# Designing a nanobody against a SpaA-like prealbumin fold domain-containing protein

Target, a SpaA-like prealbumin fold domain-containing protein from Cytophagales: MSFANFSFTNTDRTDDQIFNTNLKLTVLDEMGNPVEGATIKLYENEEDYNASENHIKEVFKTDKRGRVTIKDLDAEKYFVNVEKGDLNNYMTGNIVGPLENAKLNKANIIIN

Starting nanobody binder, numbered sequentially rather than by an antibody scheme: EVQLVESGGGLVQAGGSLRLSCVASGITISNDFMAWYRQPPGNERDWVATIHNERTFYADSVKGRFTVSRDNAKNTLYLQMNSLEPEDTATYYCWDQPNEIWGQGTLVTVSS

This is the structural model for those sequences.
């Protein structure tokens, strides 16, 4: 075949990628301690983020090292809500990306 | 591989000012989560200040008196300390979170 494993020629090229676009988030407090069990919601746009509506995928929770890997994303920027108890990221930064396509992207989120 | 070297500590009278430097080698620190900690004589290491990207965070005890900053061209983290008090007497350490590297520390003594 002229294009190995090629299937379609539509305007969206995501179904032909060899590697997925993934995001590893690390949640830290202001002192740099990892935060276990923080709740993470991911949004595609600012309007949904501000309304707390239509998060994509499931609600995630951080592991013992304050981390979670979110798989199968697009090369876009995302809005992230992170909470643990009274701590949140409202004033500490809520945008990640734009992501690099076909890579494991890494970002820190600070909650206070 | 990665090394952080603090300097600028010394003896200063209460009410005085001092500027600490932390020079990084082996990496570029321009966007790293970095922090200053201090260890008073006979006590635990306490968090002082954090910088991540362009955001800064401070312990309550130093807010308004201390300023953390970074000079990307010199690959150097700074702590400007104003209105020093005897309670600020400690060995000051810089920390680079991504590489989990501490500097050796620089002693600050504030005399009354």
């Amino acid at each position: 075949m002229s294009f190995a494993n090629f299937s379609f020629t539509n305007t969206d090229r995501t179904d032909d990628q060899i590697f997925n676009t993934n995001l590893k988030l690390t949640v830290l407090d202001e002192m740099g301690n990892p935060v276990e069990g923080a709740t993470i919601k991911l949004y595609e746009n600012e309007e949904d983020y501000n309304a707390s509506e239509n998060h994509i995928k499931e609600v995630f929770k951080t592991d013992k090292r304050g981390r979670v890997t979110i798989k199968d994303l697009d090369a876009e920027k995302y809005f992230v809500n992170v909470e643990k108890g009274d701590l949140n990221n409202y004033m500490t930064g809520n945008i990640v990306g734009p992501l690099e396509n076909a890579k494991l992207n890494k970002a820190n989120i600070i909650i206070n | 591989e990665v090394q952080l070297v603090e300097s600028g500590g010394g003896l200063v009278q209460a009410g005085g000012s001092l500027r600490l430097s932390c020079v990084a080698s082996g990496i570029t620190i321009s966007n790293d989560f970095m922090a200053w900690y201090r260890q008073p004589p006979g006590n635990e290491r306490d968090w002082v200040a954090t910088i991540h990207n362009e955001r800064t965070f401070y312990a309550d005890s130093v807010k308004g008196r201390f300023t953390v900053s970074r000079d990307n061209a010199k690959n150097t983290l700074y702590l400007q300390m104003n209105s020093l008090e005897p309670e600020d007497t400690a060995t000051y350490y810089c920390w680079d979170q991504p590489n989990e590297i501490w500097g050796q520390g620089t002693l600050v003594t504030v005399s009354s």

Every structure and binding outcome described here is a computational prediction, not a measurement.

## The CDR1 and CDR2 contacts

Q: If leucine in place of Phe33 and isoleucine in place of Phe57 go into the binder, is the complex predicted to be more or less stable?

A: Far less stable. In the starting binder, Phe33 in CDR1 rests against target Leu28, Met31, Gly32 and Ile110, while Phe57 in CDR2 meets target Glu30, Thr92 and Ile110. The candidate has no reliable pose. Branched side chains may cover these surfaces less well than flat rings, but neither substitution can be blamed individually.

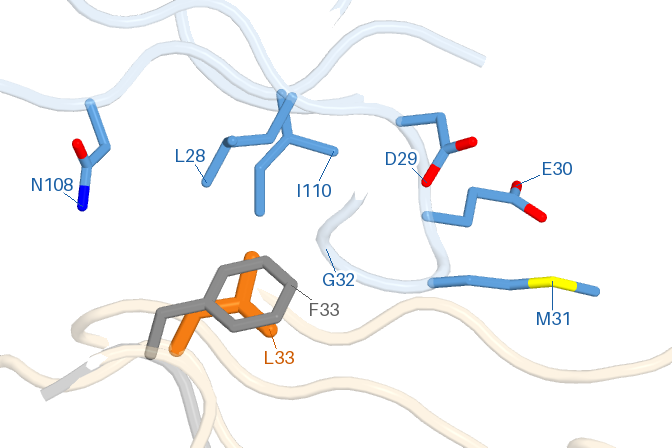
Leucine (orange) in place of binder Phe33 (gray), with target residues in blue, including Leu28, Met31, Gly32 and Ile110. Only one of the repeated predictions is pictured each time, with dashes for its possible hydrogen bonds; only those that persist from model to model count as bonds in the text.

Q: With tyrosine in place of Phe33 and lysine in place of Arg55, is the binder predicted to bind more tightly than the starting design?

A: No, predicted binding is much weaker. Binder Arg55, in CDR2, touches target Thr92 and hydrogen-bonds to the backbone of target Met91. Although both substitutions are conservative, the candidate cannot be placed confidently, and their effects cannot be separated here.

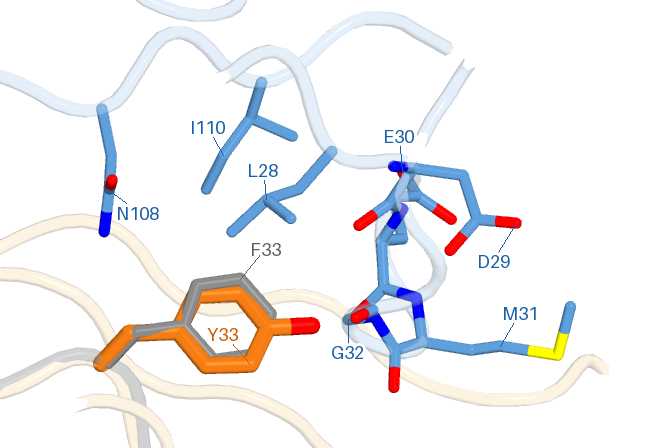
Tyrosine in place of binder Phe33, overlaid on the earlier pose near target Leu28, Met31 and Ile110.

Q: Is proline in place of binder Phe57 likely to harm binding?

A: Yes, it is predicted to be very harmful. No dependable pose remains. Proline removes the ring lying against target Glu30, Thr92 and Ile110, and may also distort the CDR2 backbone.

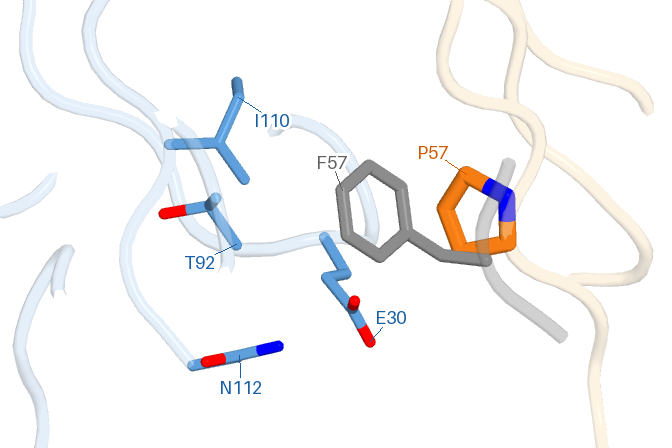
Proline in place of binder Phe57, near target Glu30, Thr92 and Ile110.

Q: Is the candidate with tryptophan in place of Phe57 predicted to be the better binder?

A: No, it is predicted to be far worse, and its placement is uncertain. Aromatic character alone seems insufficient: the larger double ring may not fit among target Glu30, Thr92 and Ile110.

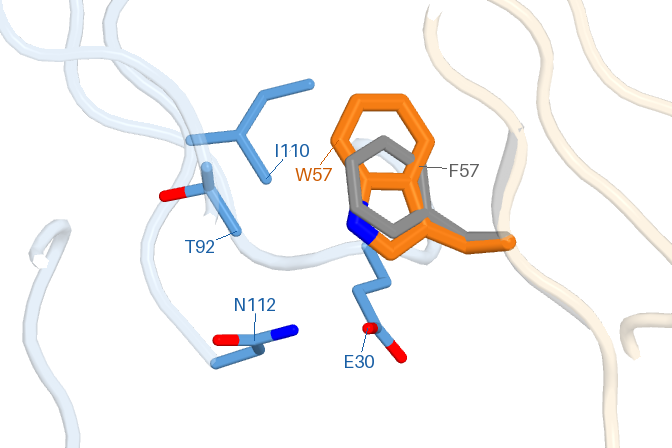
Tryptophan in place of binder Phe57, overlaid on the earlier pose near target Glu30, Thr92 and Ile110.

Q: If the binder takes only tyrosine in place of Phe33, is the modelled complex more or less stable?

A: Much less stable, with no trustworthy pose. One added hydroxyl is enough, even without the lysine at binder position 55. The largely nonpolar patch around target Leu28, Met31 and Ile110 may offer it neither room nor a hydrogen-bond partner.

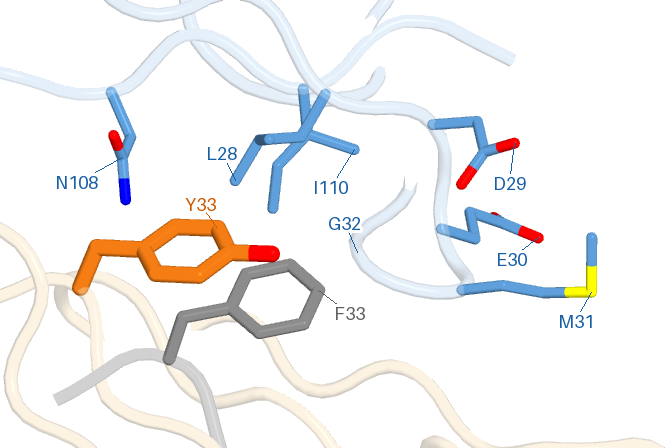
Tyrosine in place of binder Phe33, near target Leu28, Met31, Gly32 and Ile110.

Q: With leucine in place of Arg55, is the binder expected to bind more tightly than the starting design?

A: Yes, tighter binding is predicted. Leucine keeps the contact with target Thr92 but gives up the hydrogen bond to target Met91. A compact nonpolar side chain may suit threonine's methyl group better than a flexible, charged one. This candidate becomes the best design so far, and Leu55 is carried forward.

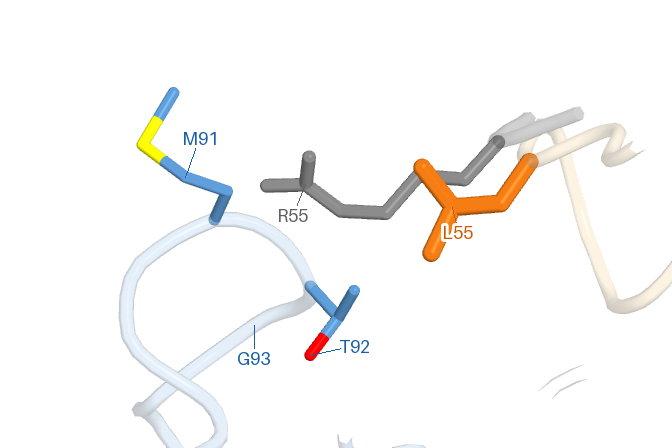
Leucine in place of binder Arg55, near target Met91, Thr92 and Gly93.

## The patch around target Leu28 and Met31

Q: Is proline in place of binder Phe33 likely to harm binding?

A: Yes, severe harm is predicted. The candidate finds no convincing pose. Proline's small ring probably cannot span target Leu28, Met31, Gly32 and Ile110 as phenylalanine does, and it constrains the backbone.

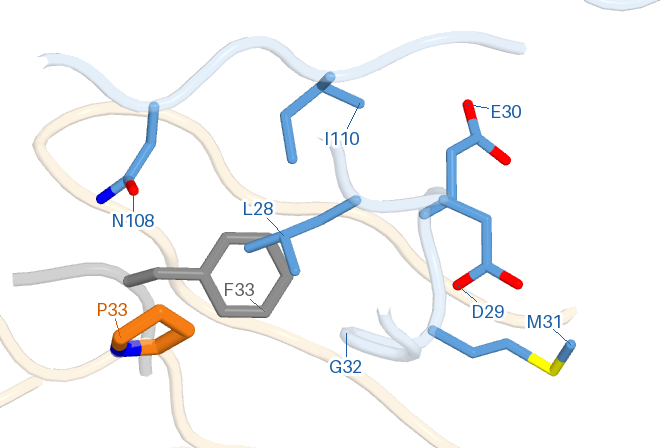
Proline in place of binder Phe33, near target Leu28, Met31 and Ile110.

Q: Is the candidate with arginine in place of Phe33 predicted to be the better binder?

A: No, it is predicted to be far worse. Its contacts cannot be established, but burying a charge where the ring meets target Leu28 and Ile110 is probably costly.

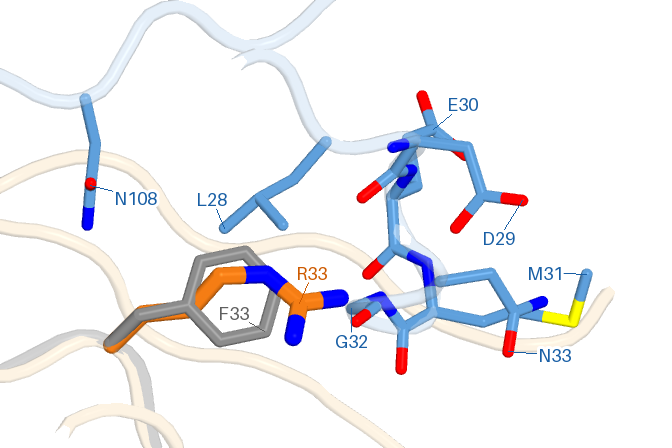
Arginine in place of binder Phe33, overlaid on the earlier pose near target Leu28, Glu30 and Met31.

Q: With lysine in place of binder Phe33, is the computed complex more or less stable?

A: Far less stable, again without a reliable pose. Target Asp29 and Glu30 lie nearby, yet their negative charges apparently cannot compensate for replacing the ring with a positive side chain.

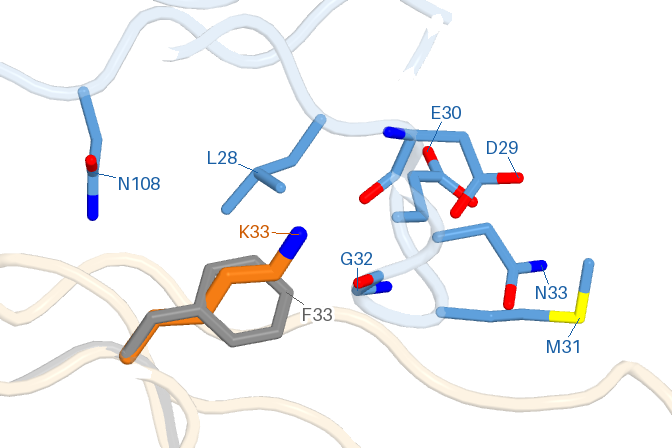
Lysine in place of binder Phe33, overlaid on the earlier pose near target Leu28, Asp29, Glu30 and Met31.

## Target Ile110 and the Glu30 loop

Q: With arginine in place of His52, is the binder predicted to bind more tightly than the best design so far?

A: No, predicted binding is far weaker. Binder His52, in CDR2, leans on target Ile110, whereas the candidate has no clear placement. Arginine may be too long and too polar for this hydrophobic contact.

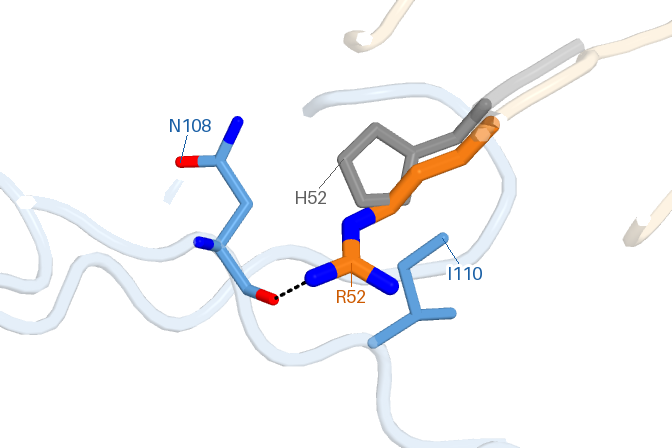
Arginine in place of binder His52, near target Asn108 and Ile110.

Q: Is lysine in place of binder Thr50 likely to harm binding?

A: Yes, a large loss is predicted. Thr50, in CDR2, hydrogen-bonds to the backbone of target Glu30. Lysine yields no credible pose, perhaps because its long chain crowds a space suited to a short polar group.

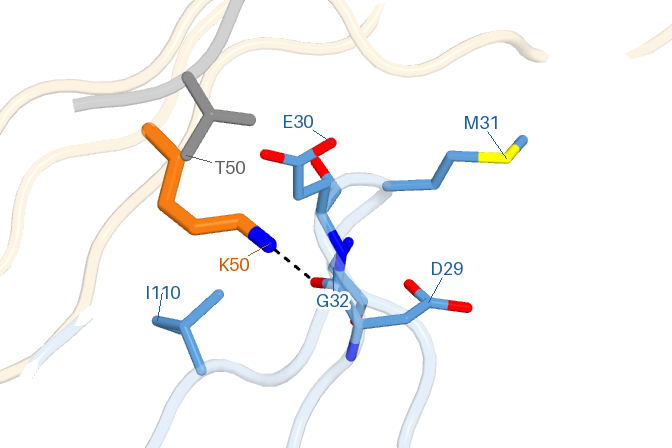
Lysine in place of binder Thr50, near target Asp29, Glu30 and Met31.

Q: With Leu55 now in the binder, is tyrosine in place of Phe33 predicted to make it better?

A: No, it is predicted to be much worse. The ring's contacts with target Leu28, Met31, Gly32 and Ile110 again give way to an uncertain pose, so Leu55 does not appear to make the hydroxyl tolerable.

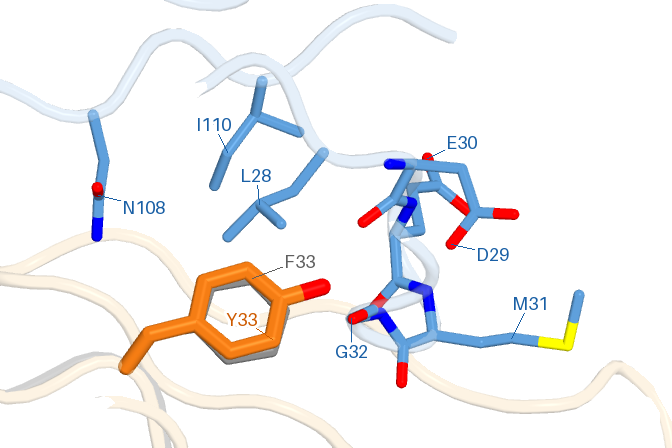
Tyrosine in place of binder Phe33, overlaid on the earlier pose near target Leu28, Gly32 and Ile110.

Q: If leucine in place of Thr50 and serine in place of Phe57 go into the binder, is the modelled complex more or less stable?

A: Far less stable, and no pose can be trusted. Leucine has no hydroxyl to offer the backbone of target Glu30, while serine offers little surface to target Thr92 and Ile110. Either loss, or both, could be responsible.

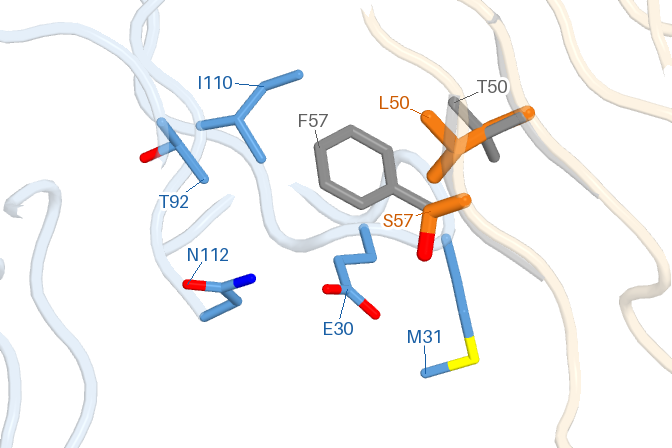
Leucine in place of binder Thr50 and serine in place of Phe57, overlaid on the earlier pose near target Glu30, Thr92 and Ile110.

## Around target Thr92, Asn108 and Lys106

Q: With serine in place of Leu55, is the binder expected to bind more tightly than the best design so far?

A: No, predicted binding is essentially unchanged. Serine only grazes target Thr92, while binder His52 picks up a contact with target Asn108. Since serine does about as well as leucine, the earlier gain may owe more to removing arginine than to hydrophobic packing. Leu55 stays.

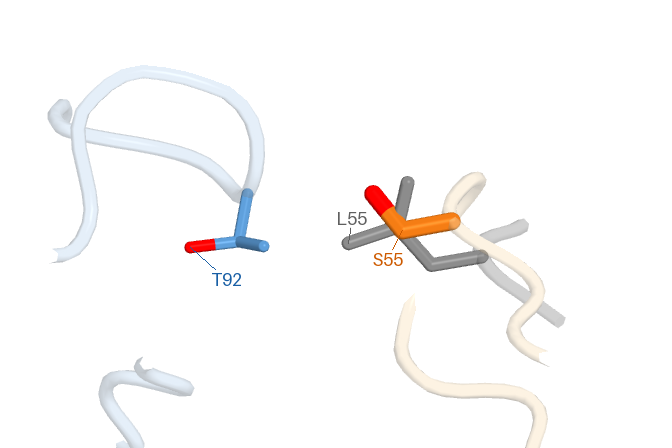
Serine in place of binder Leu55, near target Thr92.

Q: Are glycine in place of binder Asp32 and leucine in place of binder His52 together likely to harm binding?

A: No, they are predicted to help. Binder Leu52 lies against target Asn108 and Ile110, where histidine in the best design so far meets only Ile110. Binder position 32, in CDR1, makes no lasting contact before or after. Leucine plausibly suits the nonpolar isoleucine, but glycine also removes a charge and loosens the backbone, so neither earns sole credit. Both are carried forward.

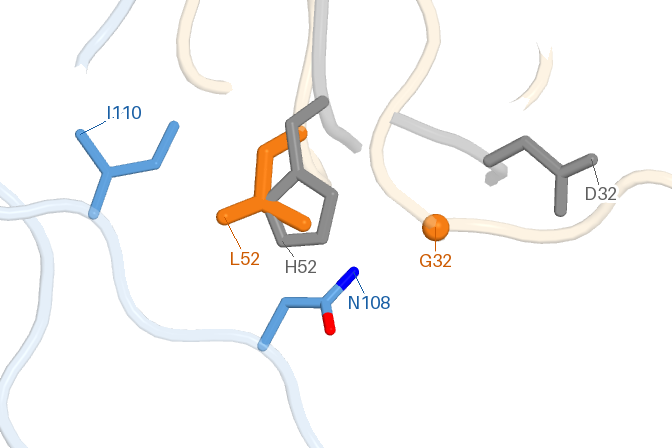
Leucine in place of binder His52 and glycine in place of Asp32, with target Asn108 and Ile110.

Q: Is the candidate with glutamate in place of Pro98 predicted to be the better binder?

A: Yes, it is predicted to be better. Binder Pro98, in CDR3, has no persistent target contact, and glutamate just brushes target Lys106. Charge attraction or a freer backbone may help, though so faint a contact cannot settle the cause. Glu98 is kept.

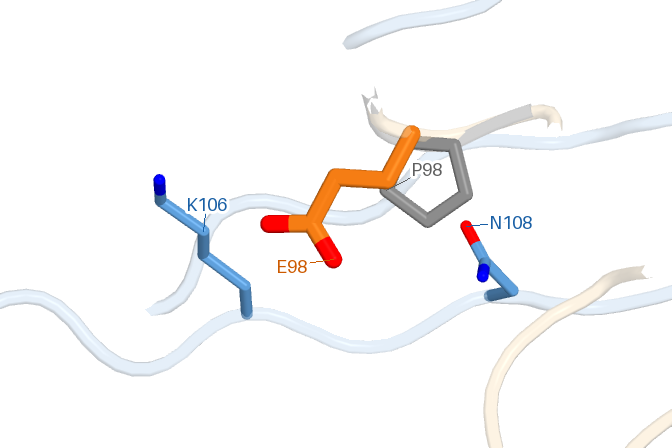
Glutamate in place of binder Pro98, near target Lys106 and Asn108.

## The CDR2 loop

Q: If glycine in place of Asn53 goes into the binder, is the complex predicted to be more or less stable?

A: Much less stable, with no reliable pose. Binder Asn53 has no consistent target contact, so contacts do not explain this result. It may help hold CDR2 in shape, and it is retained.

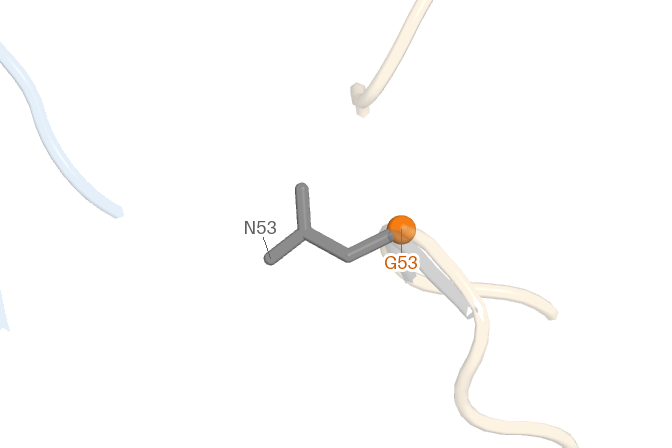
Glycine in place of binder Asn53, overlaid on the earlier pose, with no target residue close enough to show.

## The whole interface

The best design overall carries Gly32, Leu52, Leu55 and Glu98. It is predicted to bind far better than the starting design, and its interface is modelled with confidence.

Final binder: EVQLVESGGGLVQAGGSLRLSCVASGITISNGFMAWYRQPPGNERDWVATILNELTFYADSVKGRFTVSRDNAKNTLYLQMNSLEPEDTATYYCWDQENEIWGQGTLVTVSS

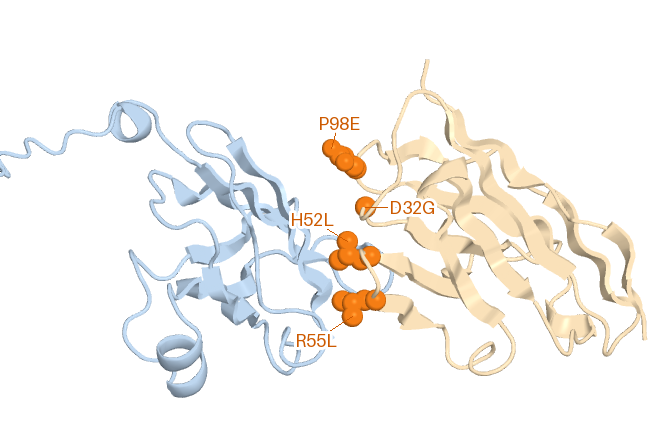
The final complex, with the target pale blue, the binder pale orange and the side chains that differ from the start as orange spheres.

The predictions favor a binder that surrounds target Glu30, Met31 and Gly32 while covering target Leu28 and Ile110 on the strands. Phenylalanine is preferred at binder positions 33 and 57, and a short hydrogen-bonding threonine at 50. Binder Tyr37 hydrogen-bonds to the backbone of target Met31, binder Trp47 and Trp95 lie against the same loop, and binder Gln97 meets target Leu28, though none of these four is tested by substitution.

Around this core, the predictions favor binder Leu52 together with Gly32, leucine or serine over arginine at 55, and glutamate at 98 near target Lys106. They argue against replacing either phenylalanine, even with a related aromatic, against long positive side chains at binder positions 33, 50 and 52, and against glycine in place of binder Asn53.